Designing an antibody Fv against a HigB family toxin

The starting design is an antibody Fv modelled against a mostly helical patch of a type II toxin-antitoxin system HigB family toxin from Sphaerotilaceae.

Target sequence: MNVVSQTRLRLFWTTHPTAKGSLANWYRTVSHARWTCFADVRKTYNSADLVGNFVVFNIGDYFRVVVDIAYATRHVYIKHVFTHPEYERWNP

Starting design: VH: QVQLVQSGAEVKKPGSSVKVSCKASGYTFTRYVINWVRQAPGQGLEWMGWILAYDGSPYYNPKFKGRVTITADKSTSTAYMELSSLRSEDTAVYYCARGYDYTPLSYWGQGTTVTVSS VL: DIVMTQSPDSLAVSLGERATINCRSSQSLDDDDDIIFLEWYQQKPGQPPKLLIYKASTRASGVPDRFSGSGSGTDFTLTISSLQAEDVAVYYCFHEGVLIDTFGGGTKVEIK

The two are predicted to dock like this:
């Protein structure tokens, strides 16, 4: 998949440096993935959730990545990177 | 008072391995990434990889084709870089560096000279 | 992988004159967010590199005002507005990627 707005990962680990390893691994996995539907996403990340039109990834116990996926064009748009408390306050 | 103190200079034969240490002090070792950077004589800087001691996650420059191994020992607050199958082209000064805020290379070790010769 | 290309390889400038160093990336470093992960380092002989500029245009603490960074997209510039004797060094641009970090080839600045 083509991952867009990847600067949001770098911005997040600027203030949360312990997130860098797990977020870098997520980015590598998604960059090599060939997802055509949400069922394919769940084969890679079985804990991934649909929340409205967004896909939410659980990255360890502490972090969430919120994306919009355009399957036809193979694009993954990073919308938010959150700590768990930030995600709990978020209203899509 | 962040300090990165590296191991001493080494002379190696082609085909052997070298392991350079980087002892960190003045901060919580597990919270920050350690980068490894090298510089051959008269040449530019080359990024080799990084490690986050928090989870032991290493990431490598693919130019080294699996010859580099980066590790961290939490009990001694020490990062290591091992380069195998040494060639004369691997003669360089090897640096470790730690990030701060927006910058991945804010604090640098003193460098370790590795010479590869027959 | 992003390639960082610096020009020129070497530059001779008279004391008090302007030095201009260019860095080009093979891909845009701009995302939809206004933060650019592009840095400039100064390296003097026998020393480790020293951070000068981060976020393309922000001076690091203790860096003199004569150093400035500019640019966006694929084209970035380090400017030394009035070259001093202590500015003789090699200058490197650097990009932090998500997986791969990359240095430019370096630019040696000398006094003419």
């Amino acid at each position: 998949m083509n991952v867009v707005s990847q600067t949001r990962l770098r911005l997040f680990w600027t203030t949360h440096p312990t997130a860098k390893g797990s977020l870098a691994n997520w980015y590598r996995t998604v960059s090599h993935a060939r997802w055509t539907c949400f069922a394919d996403v769940r084969k890679t990340y079985n804990s991934a959730d649909l929340v409205g039109n967004f896909v939410v990834f659980n990255i360890g116990d502490y972090f969430r990545v919120v994306v919009d996926i355009a399957y036809a064009t193979r694009h993954v748009y990073i919308k938010h990177v959150f700590t768990h408390p930030e995600y709990e306050r978020w209203n899509p | 008072q962040v300090q990165l103190v590296q191991s001493g200079a080494e002379v190696k034969k082609p085909g052997s391995s070298v392991k350079v240490s980087c002892k960190a002090s003045g901060y919580t070792f597990t919270r920050y990434v350690i980068n490894w950077v090298r510089q051959a004589p008269g040449q530019g800087l080359e990024w080799m990889g990084w490690i986050l001691a928090y989870d032991g996650s290493p990431y490598y420059n693919p130019k080294f084709k699996g010859r580099v191994t980066i590790t961290a020992d939490k009990s001694t607050s020490t990062a290591y870089m091992e380069l195998s199958s040494l060639r004369s082209e691997d003669t360089a000064v090897y640096y470790c560096a730690r990030g701060y805020d927006y910058t991945p290379l804010s604090y640098w070790g003193q460098g370790t000279t590795v010479t590869v010769s027959s | 992988d992003i390639v960082m290309t610096q020009s020129p390889d070497s530059l001779a400038v008279s004391l008090g004159e302007r030095a201009t160093i260019n860095c080009r990336s093979s891909q845009s470093l701009d995302d939809d967010d206004d933060i650019i992960f592009l840095e400039w380092y100064q390296q003097k002989p026998g020393q480790p590199p020293k951070l000068l500029i981060y976020k393309a245009s922000t001076r690091a603490s203790g860096v003199p005002d004569r150093f400035s960074g500019s640019g966006s997209g694929t084209d970035f510039t380090l400017t030394i507005s009035s070259l001093q004797a202590e500015d003789v060094a090699v200058y490197y641009c650097f990009h932090e990627g998500v997986l791969i970090d990359t240095f430019g080839g370096g630019t040696k600045v000398e006094i003419k």

Nothing was tested at the bench, so every structure and effect on binding is a model's prediction. Numbering is sequential along each chain, and binder residues are marked heavy or light.

In CDR-L1, light Asp31, Asp32 and Asp33 meet target residues Ser5 to Arg8, while light Phe37 lies against target Thr7, Arg10 and Leu11. CDR-L3 reaches from target Gln6 to Arg28, and the heavy loops cover target residues from Thr14 to Arg28. Each trial is compared with the reference, the best design so far.

1. Problem: What does light F37L do? Solution: Predicted affinity falls sharply. The variant cannot be placed reliably, so its contacts are unknown. Leucine probably cannot replace the broad ring lying across target Thr7, Arg10 and Leu11. The starting design remains the reference.

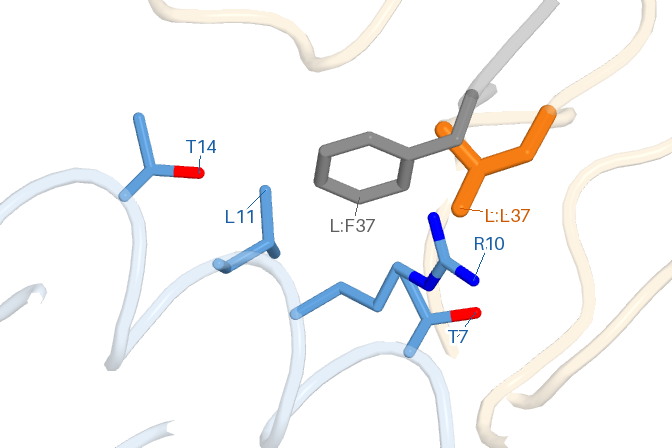
Light F37L with target Thr7, Arg10, Leu11 and Thr14, the old side chain gray, the new one orange and target residues blue. Each close-up shows one of several predicted models, with close polar atoms joined by dashes; the text counts only contacts that most of the models share.

2. Problem: How do heavy D55L, light G97V and light L99F fare together? Solution: Predicted affinity falls steeply, and no dependable structure emerges. Heavy Asp55 and light Gly97 only graze the target, whereas light Leu99 nestles against target Ala24, Tyr27 and Arg28. Added bulk may crowd the interface, but no single change can be blamed.

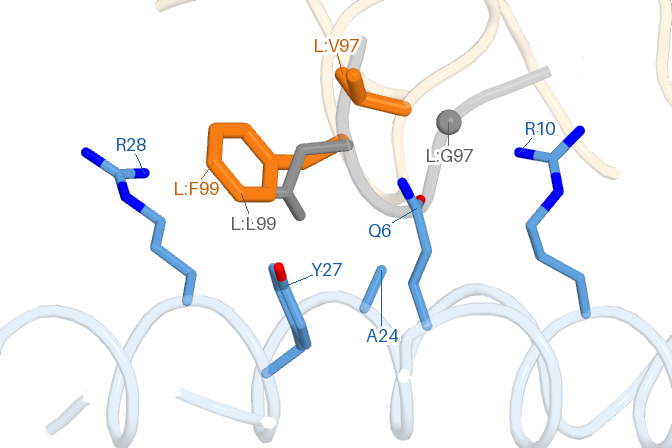
Light L99F and G97V with target Gln6, Arg10, Ala24, Tyr27 and Arg28.

3. Problem: What follows from heavy W50D, heavy S57D and light D33Q? Solution: There is a large fall in predicted affinity, with the placement uncertain. The trial removes the heavy Trp50 ring covering target Lys20, Gly21 and Ala24, and the light Asp33 charge paired with target Arg8. Adding two aspartates near target Gly21 could also be costly.

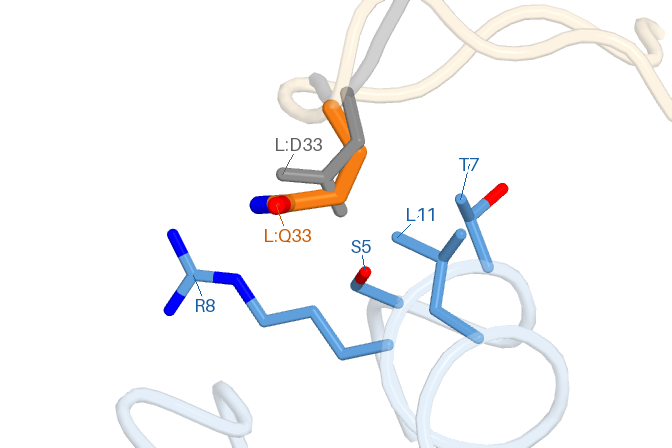
Light D33Q with target Ser5, Thr7, Arg8 and Leu11.

4. Problem: What happens with light D31S, F37L and G97S? Solution: Predicted affinity falls heavily, leaving no trustworthy complex. In the reference, light Asp31 hydrogen-bonds to the backbone of target Ser5, Gln6 and Thr7, at the start of a helix, where negative charge is generally welcome. Serine may do this poorly, but light F37L alone already gives a large fall.

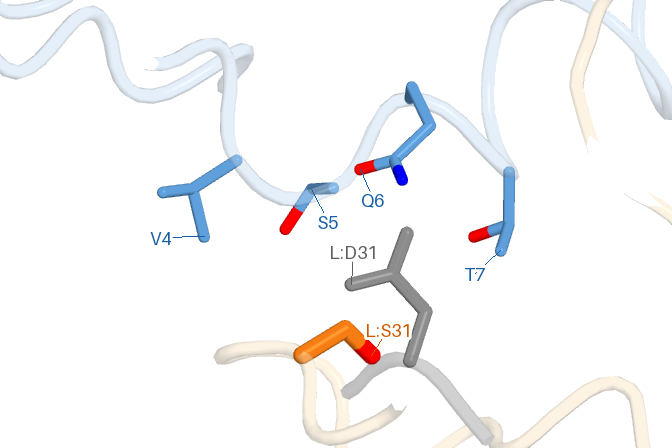
Light D31S with target Val4, Ser5, Gln6 and Thr7.

5. Problem: What about heavy Y59F with light D32Y and E96W? Solution: Predicted affinity falls far, and the binding mode is unresolved. Light Glu96 normally bridges to target Lys20 and hydrogen-bonds to target Trp13, while heavy Tyr59 bonds to the backbone of target Asn25. Losing the carboxylate and hydroxyl plausibly contributes.

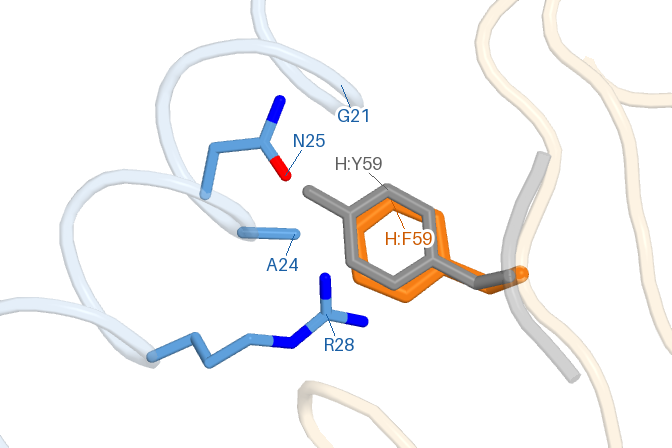
Heavy Y59F with target Gly21, Ala24, Asn25 and Arg28.

6. Problem: How does light L99N compare? Solution: Predicted affinity falls. Leucine rests against target Ala24, Tyr27 and Arg28; asparagine keeps only the Tyr27 packing and hydrogen-bonds to the Ala24 backbone. This patch seems to value nonpolar coverage above an extra hydrogen bond.

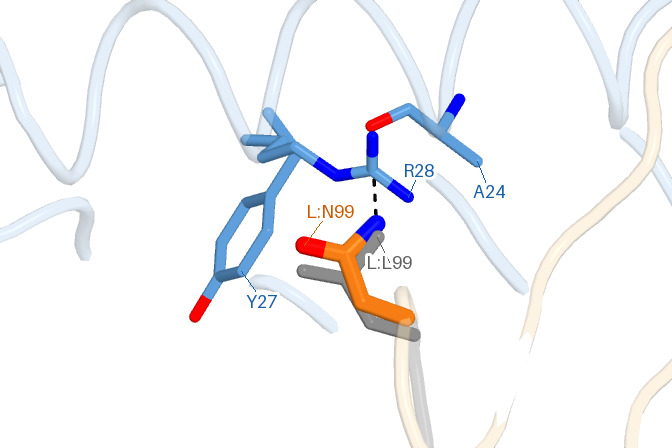
Light L99N with target Ala24, Tyr27 and Arg28.

7. Problem: What do heavy R31F, heavy D101N and light F37I do? Solution: Predicted affinity falls. Heavy Phe31 gains packing against target Thr18, and heavy Asn101 stays peripheral. Light Ile37 keeps target Arg10 but loses Thr7 and Leu11. Hydrogen bonds from light His95 to target Arg10 and light Glu96 to target Trp13 also vanish, suggesting that light Phe37 supports its neighbours.

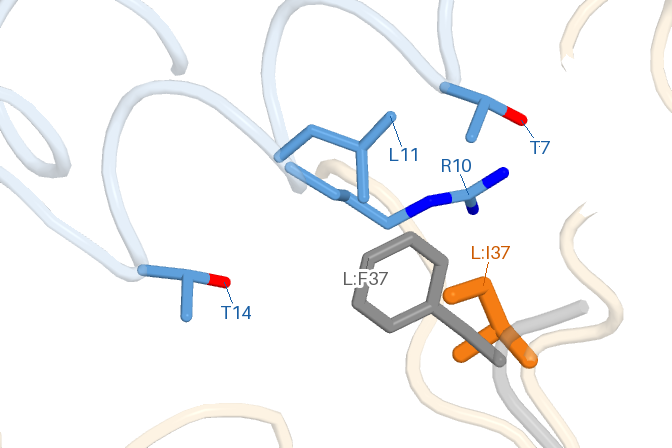
Light F37I with target Thr7, Arg10, Leu11 and Thr14.

8. Problem: What results from heavy Y32F, heavy Y102K and light F37L? Solution: Predicted affinity falls sharply, with no reliable fit. Heavy Tyr32 and Tyr102 ordinarily meet target Pro17 and Thr14, respectively. Light F37L could account for the fall by itself, so little is learned about either tyrosine.

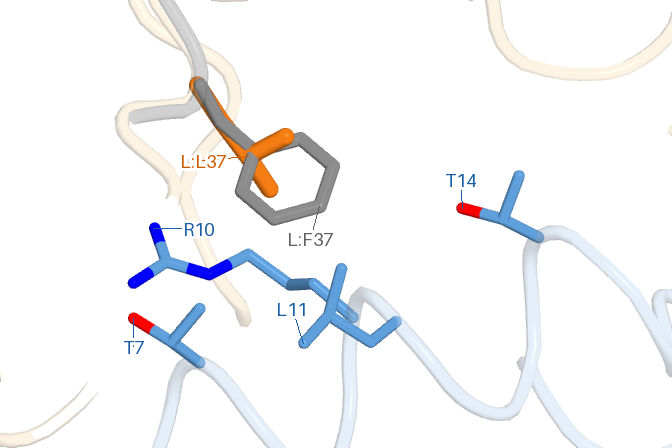
Light F37L with target Thr7, Arg10, Leu11 and Thr14.

9. Problem: What is the effect of heavy D101K? Solution: Predicted affinity rises, and this variant becomes the reference. Both side chains merely brush target Thr14 from CDR-H3, so the contacts do not explain the gain.

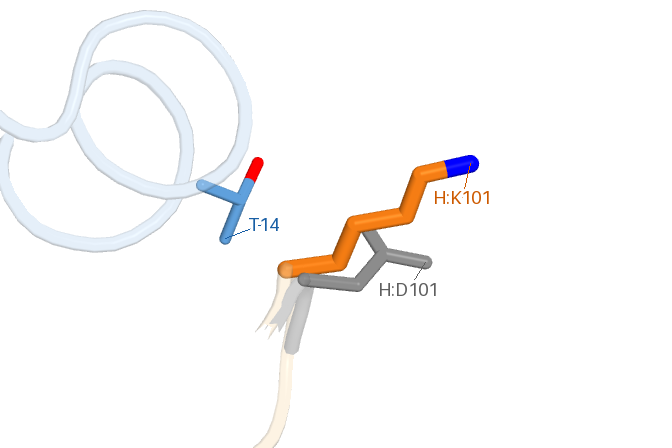
Heavy D101K with target Thr14.

10. Problem: How does light D33L fare? Solution: Predicted affinity holds about level, and the change is not kept. Leucine lies against target Thr7 and Arg8, giving up the Arg8 salt bridge and the Leu11 contact. Light Asp32 takes over the bridge, which may compensate.

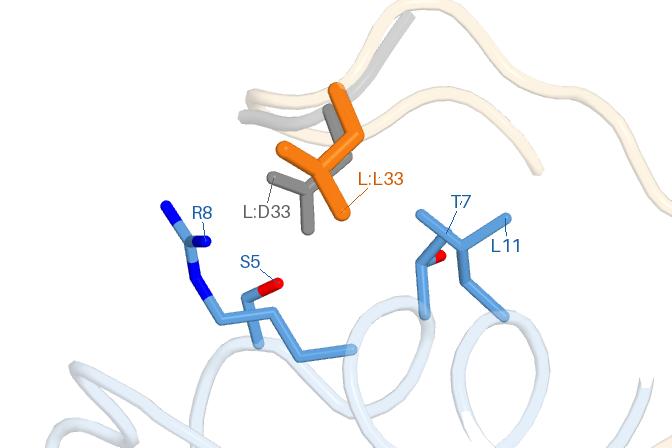
Light D33L with target Ser5, Thr7, Arg8 and Leu11.

11. Problem: What comes of heavy V33I with light D31K and G97R? Solution: Predicted affinity falls steeply, and the new contacts cannot be established. Lysine cannot accept the hydrogen bonds that light Asp31 takes from target Thr7, and arginine would bring bulk and like charge near target Arg10. Either could matter, as could enlarging heavy Val33 against target Lys20.

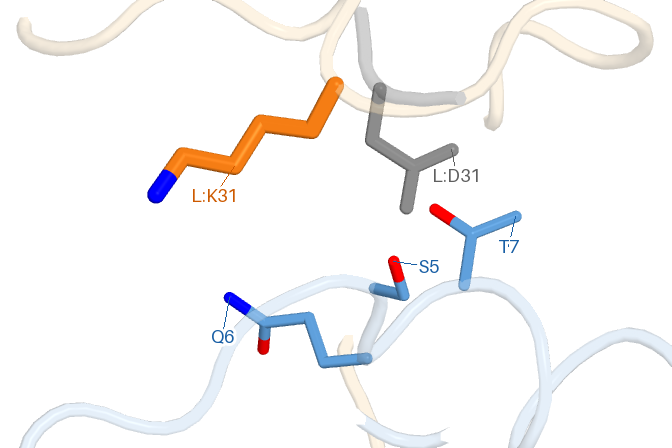
Light D31K, laid onto the earlier design's pose, with target Ser5, Gln6 and Thr7.

12. Problem: What do heavy R31K, heavy L52A and light I35V do together? Solution: Predicted affinity rises, and all three join the reference. Heavy Ala52 gives up leucine's contact with target Thr18, while heavy Ser57 now sits against target Gly21. Light Val35 keeps target Leu11, and heavy Lys31 remains marginal. A smaller side chain may let CDR-H2 settle closer, though no change is tested alone.

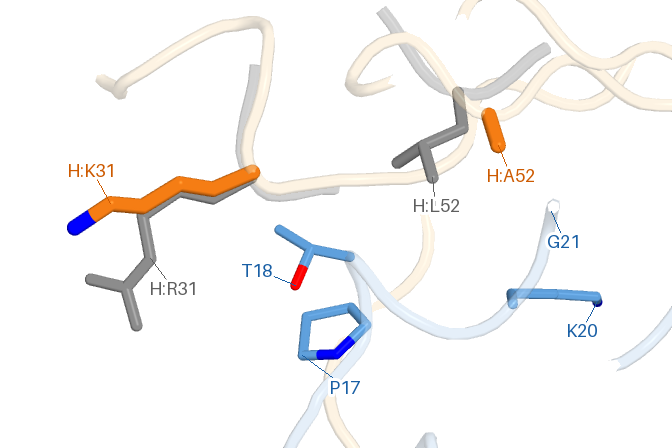
Heavy L52A and R31K with target Pro17, Thr18, Lys20 and Gly21.

13. Problem: What about light D33E, I100E and D101N? Solution: Predicted affinity rises, making this the reference. In the preceding design, light Asp33 touches target Thr7 and Leu11 without a salt bridge. Glutamate keeps those contacts and pairs with target Arg8, as light Asp32 now does too. Its longer reach may help, but light positions 100 and 101, despite lacking persistent target contacts, could contribute indirectly.

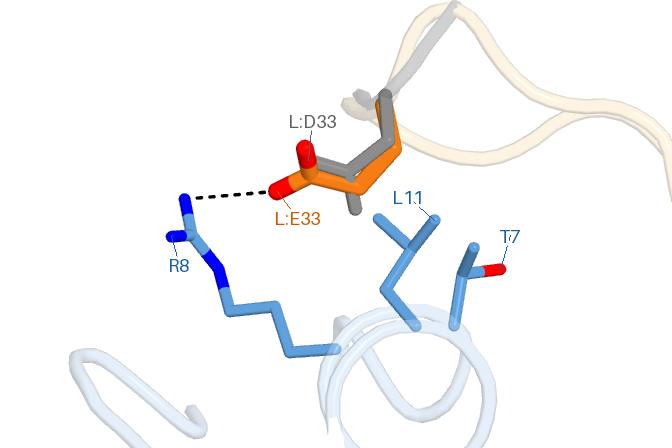
Light D33E with target Thr7, Arg8 and Leu11.

14. Problem: How does light D32Y compare? Solution: Predicted affinity is essentially unchanged, so the reference stands. Tyrosine trades a hydrogen bond to target Ser5 and a salt bridge to target Arg8 for packing against target Val4. With light Glu33 available to Arg8, a second acid may be dispensable.

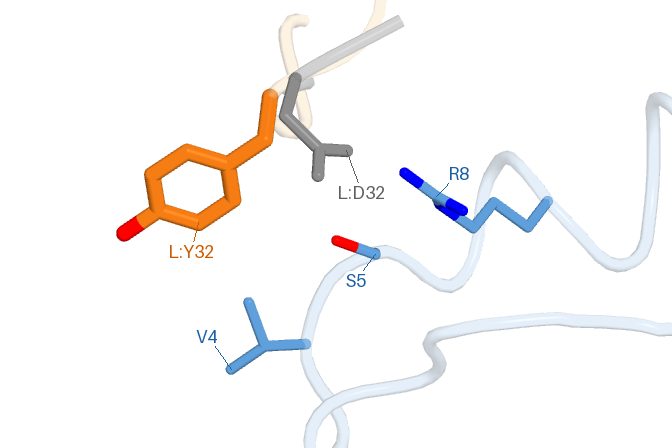
Light D32Y with target Val4, Ser5 and Arg8.

15. Problem: What does heavy W50Y do? Solution: Predicted affinity falls, and tryptophan stays. Tyrosine retains target Lys20 but not Gly21 or Ala24, so a single ring appears too small. Heavy Asp55 also loses its hydrogen bond to the target Ser22 backbone, and light Val98 its packing against target Leu9 and Trp13.

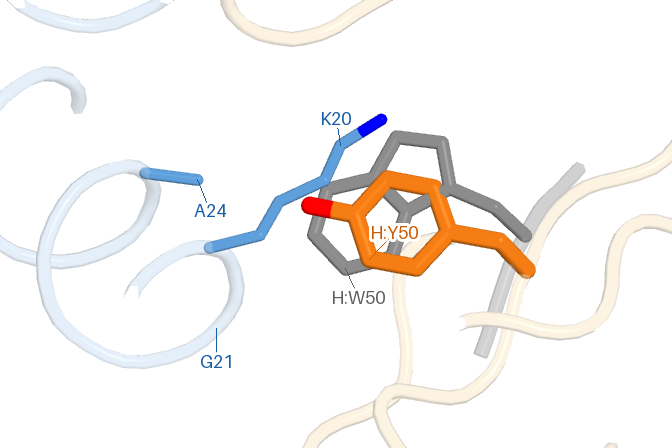
Heavy W50Y with target Lys20, Gly21 and Ala24.

16. Problem: What follows from light D32S, G97S and L99N? Solution: Predicted affinity falls, and none is kept. Light Ser32 loses the bonds to target Ser5 and Arg8, and light Ser97 adds little contact. Light Asn99 touches target Ala24 and hydrogen-bonds to Arg28 but leaves Tyr27. Lost nonpolar coverage is a likely contributor, given trial 6.

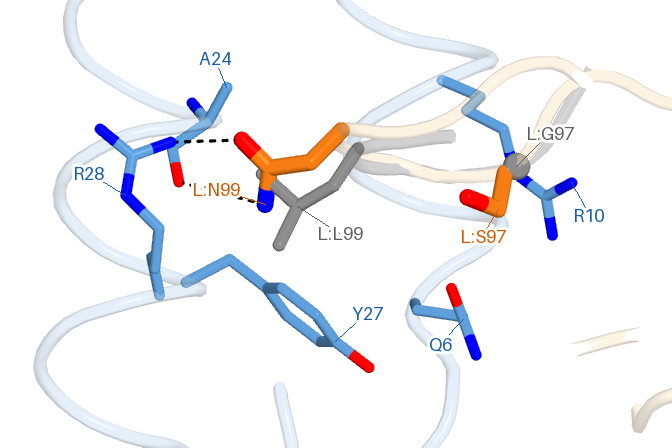
Light L99N and G97S with target Gln6, Arg10, Ala24, Tyr27 and Arg28.

The best design comes from trial 13, with predicted affinity far above the start and a confidently modelled interface. It carries heavy R31K, L52A and D101K, and light D33E, I35V, I100E and D101N.

Final design: VH: QVQLVQSGAEVKKPGSSVKVSCKASGYTFTKYVINWVRQAPGQGLEWMGWIAAYDGSPYYNPKFKGRVTITADKSTSTAYMELSSLRSEDTAVYYCARGYKYTPLSYWGQGTTVTVSS VL: DIVMTQSPDSLAVSLGERATINCRSSQSLDDDEDVIFLEWYQQKPGQPPKLLIYKASTRASGVPDRFSGSGSGTDFTLTISSLQAEDVAVYYCFHEGVLENTFGGGTKVEIK

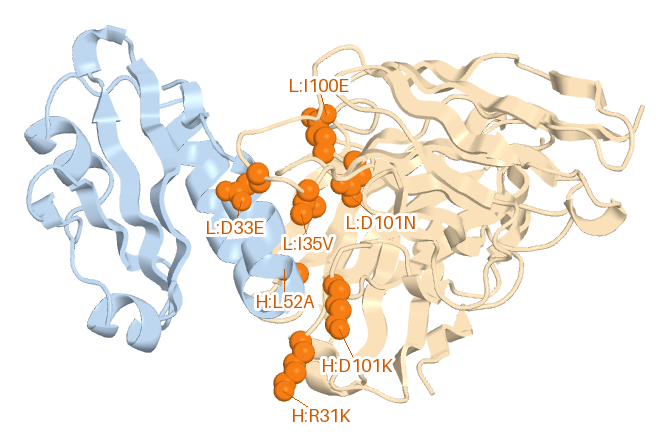
The final complex, target pale blue and binder pale orange, with side chains that differ from the start as orange spheres.

The predictions favor broad aromatic surfaces at two positions: light Phe37 over target Thr7, Arg10 and Leu11, and heavy Trp50 over target Lys20, Gly21 and Ala24. They also favor nonpolar light Leu99 against target Ala24, Tyr27 and Arg28. An acid at light 32 or 33 suits target Arg8, though either position alone tolerates a neutral replacement. Lysine is preferred to aspartate at heavy 101, for unclear reasons.

On the weaker evidence of combined changes, the predictions favor light Asp31 at the start of the target helix, light Glu96 beside target Trp13 and Lys20, glycine at light 97 and a small residue at heavy 52. They argue against shrinking the two aromatic anchors, making light 99 polar, or removing the acids at light 31 and 96.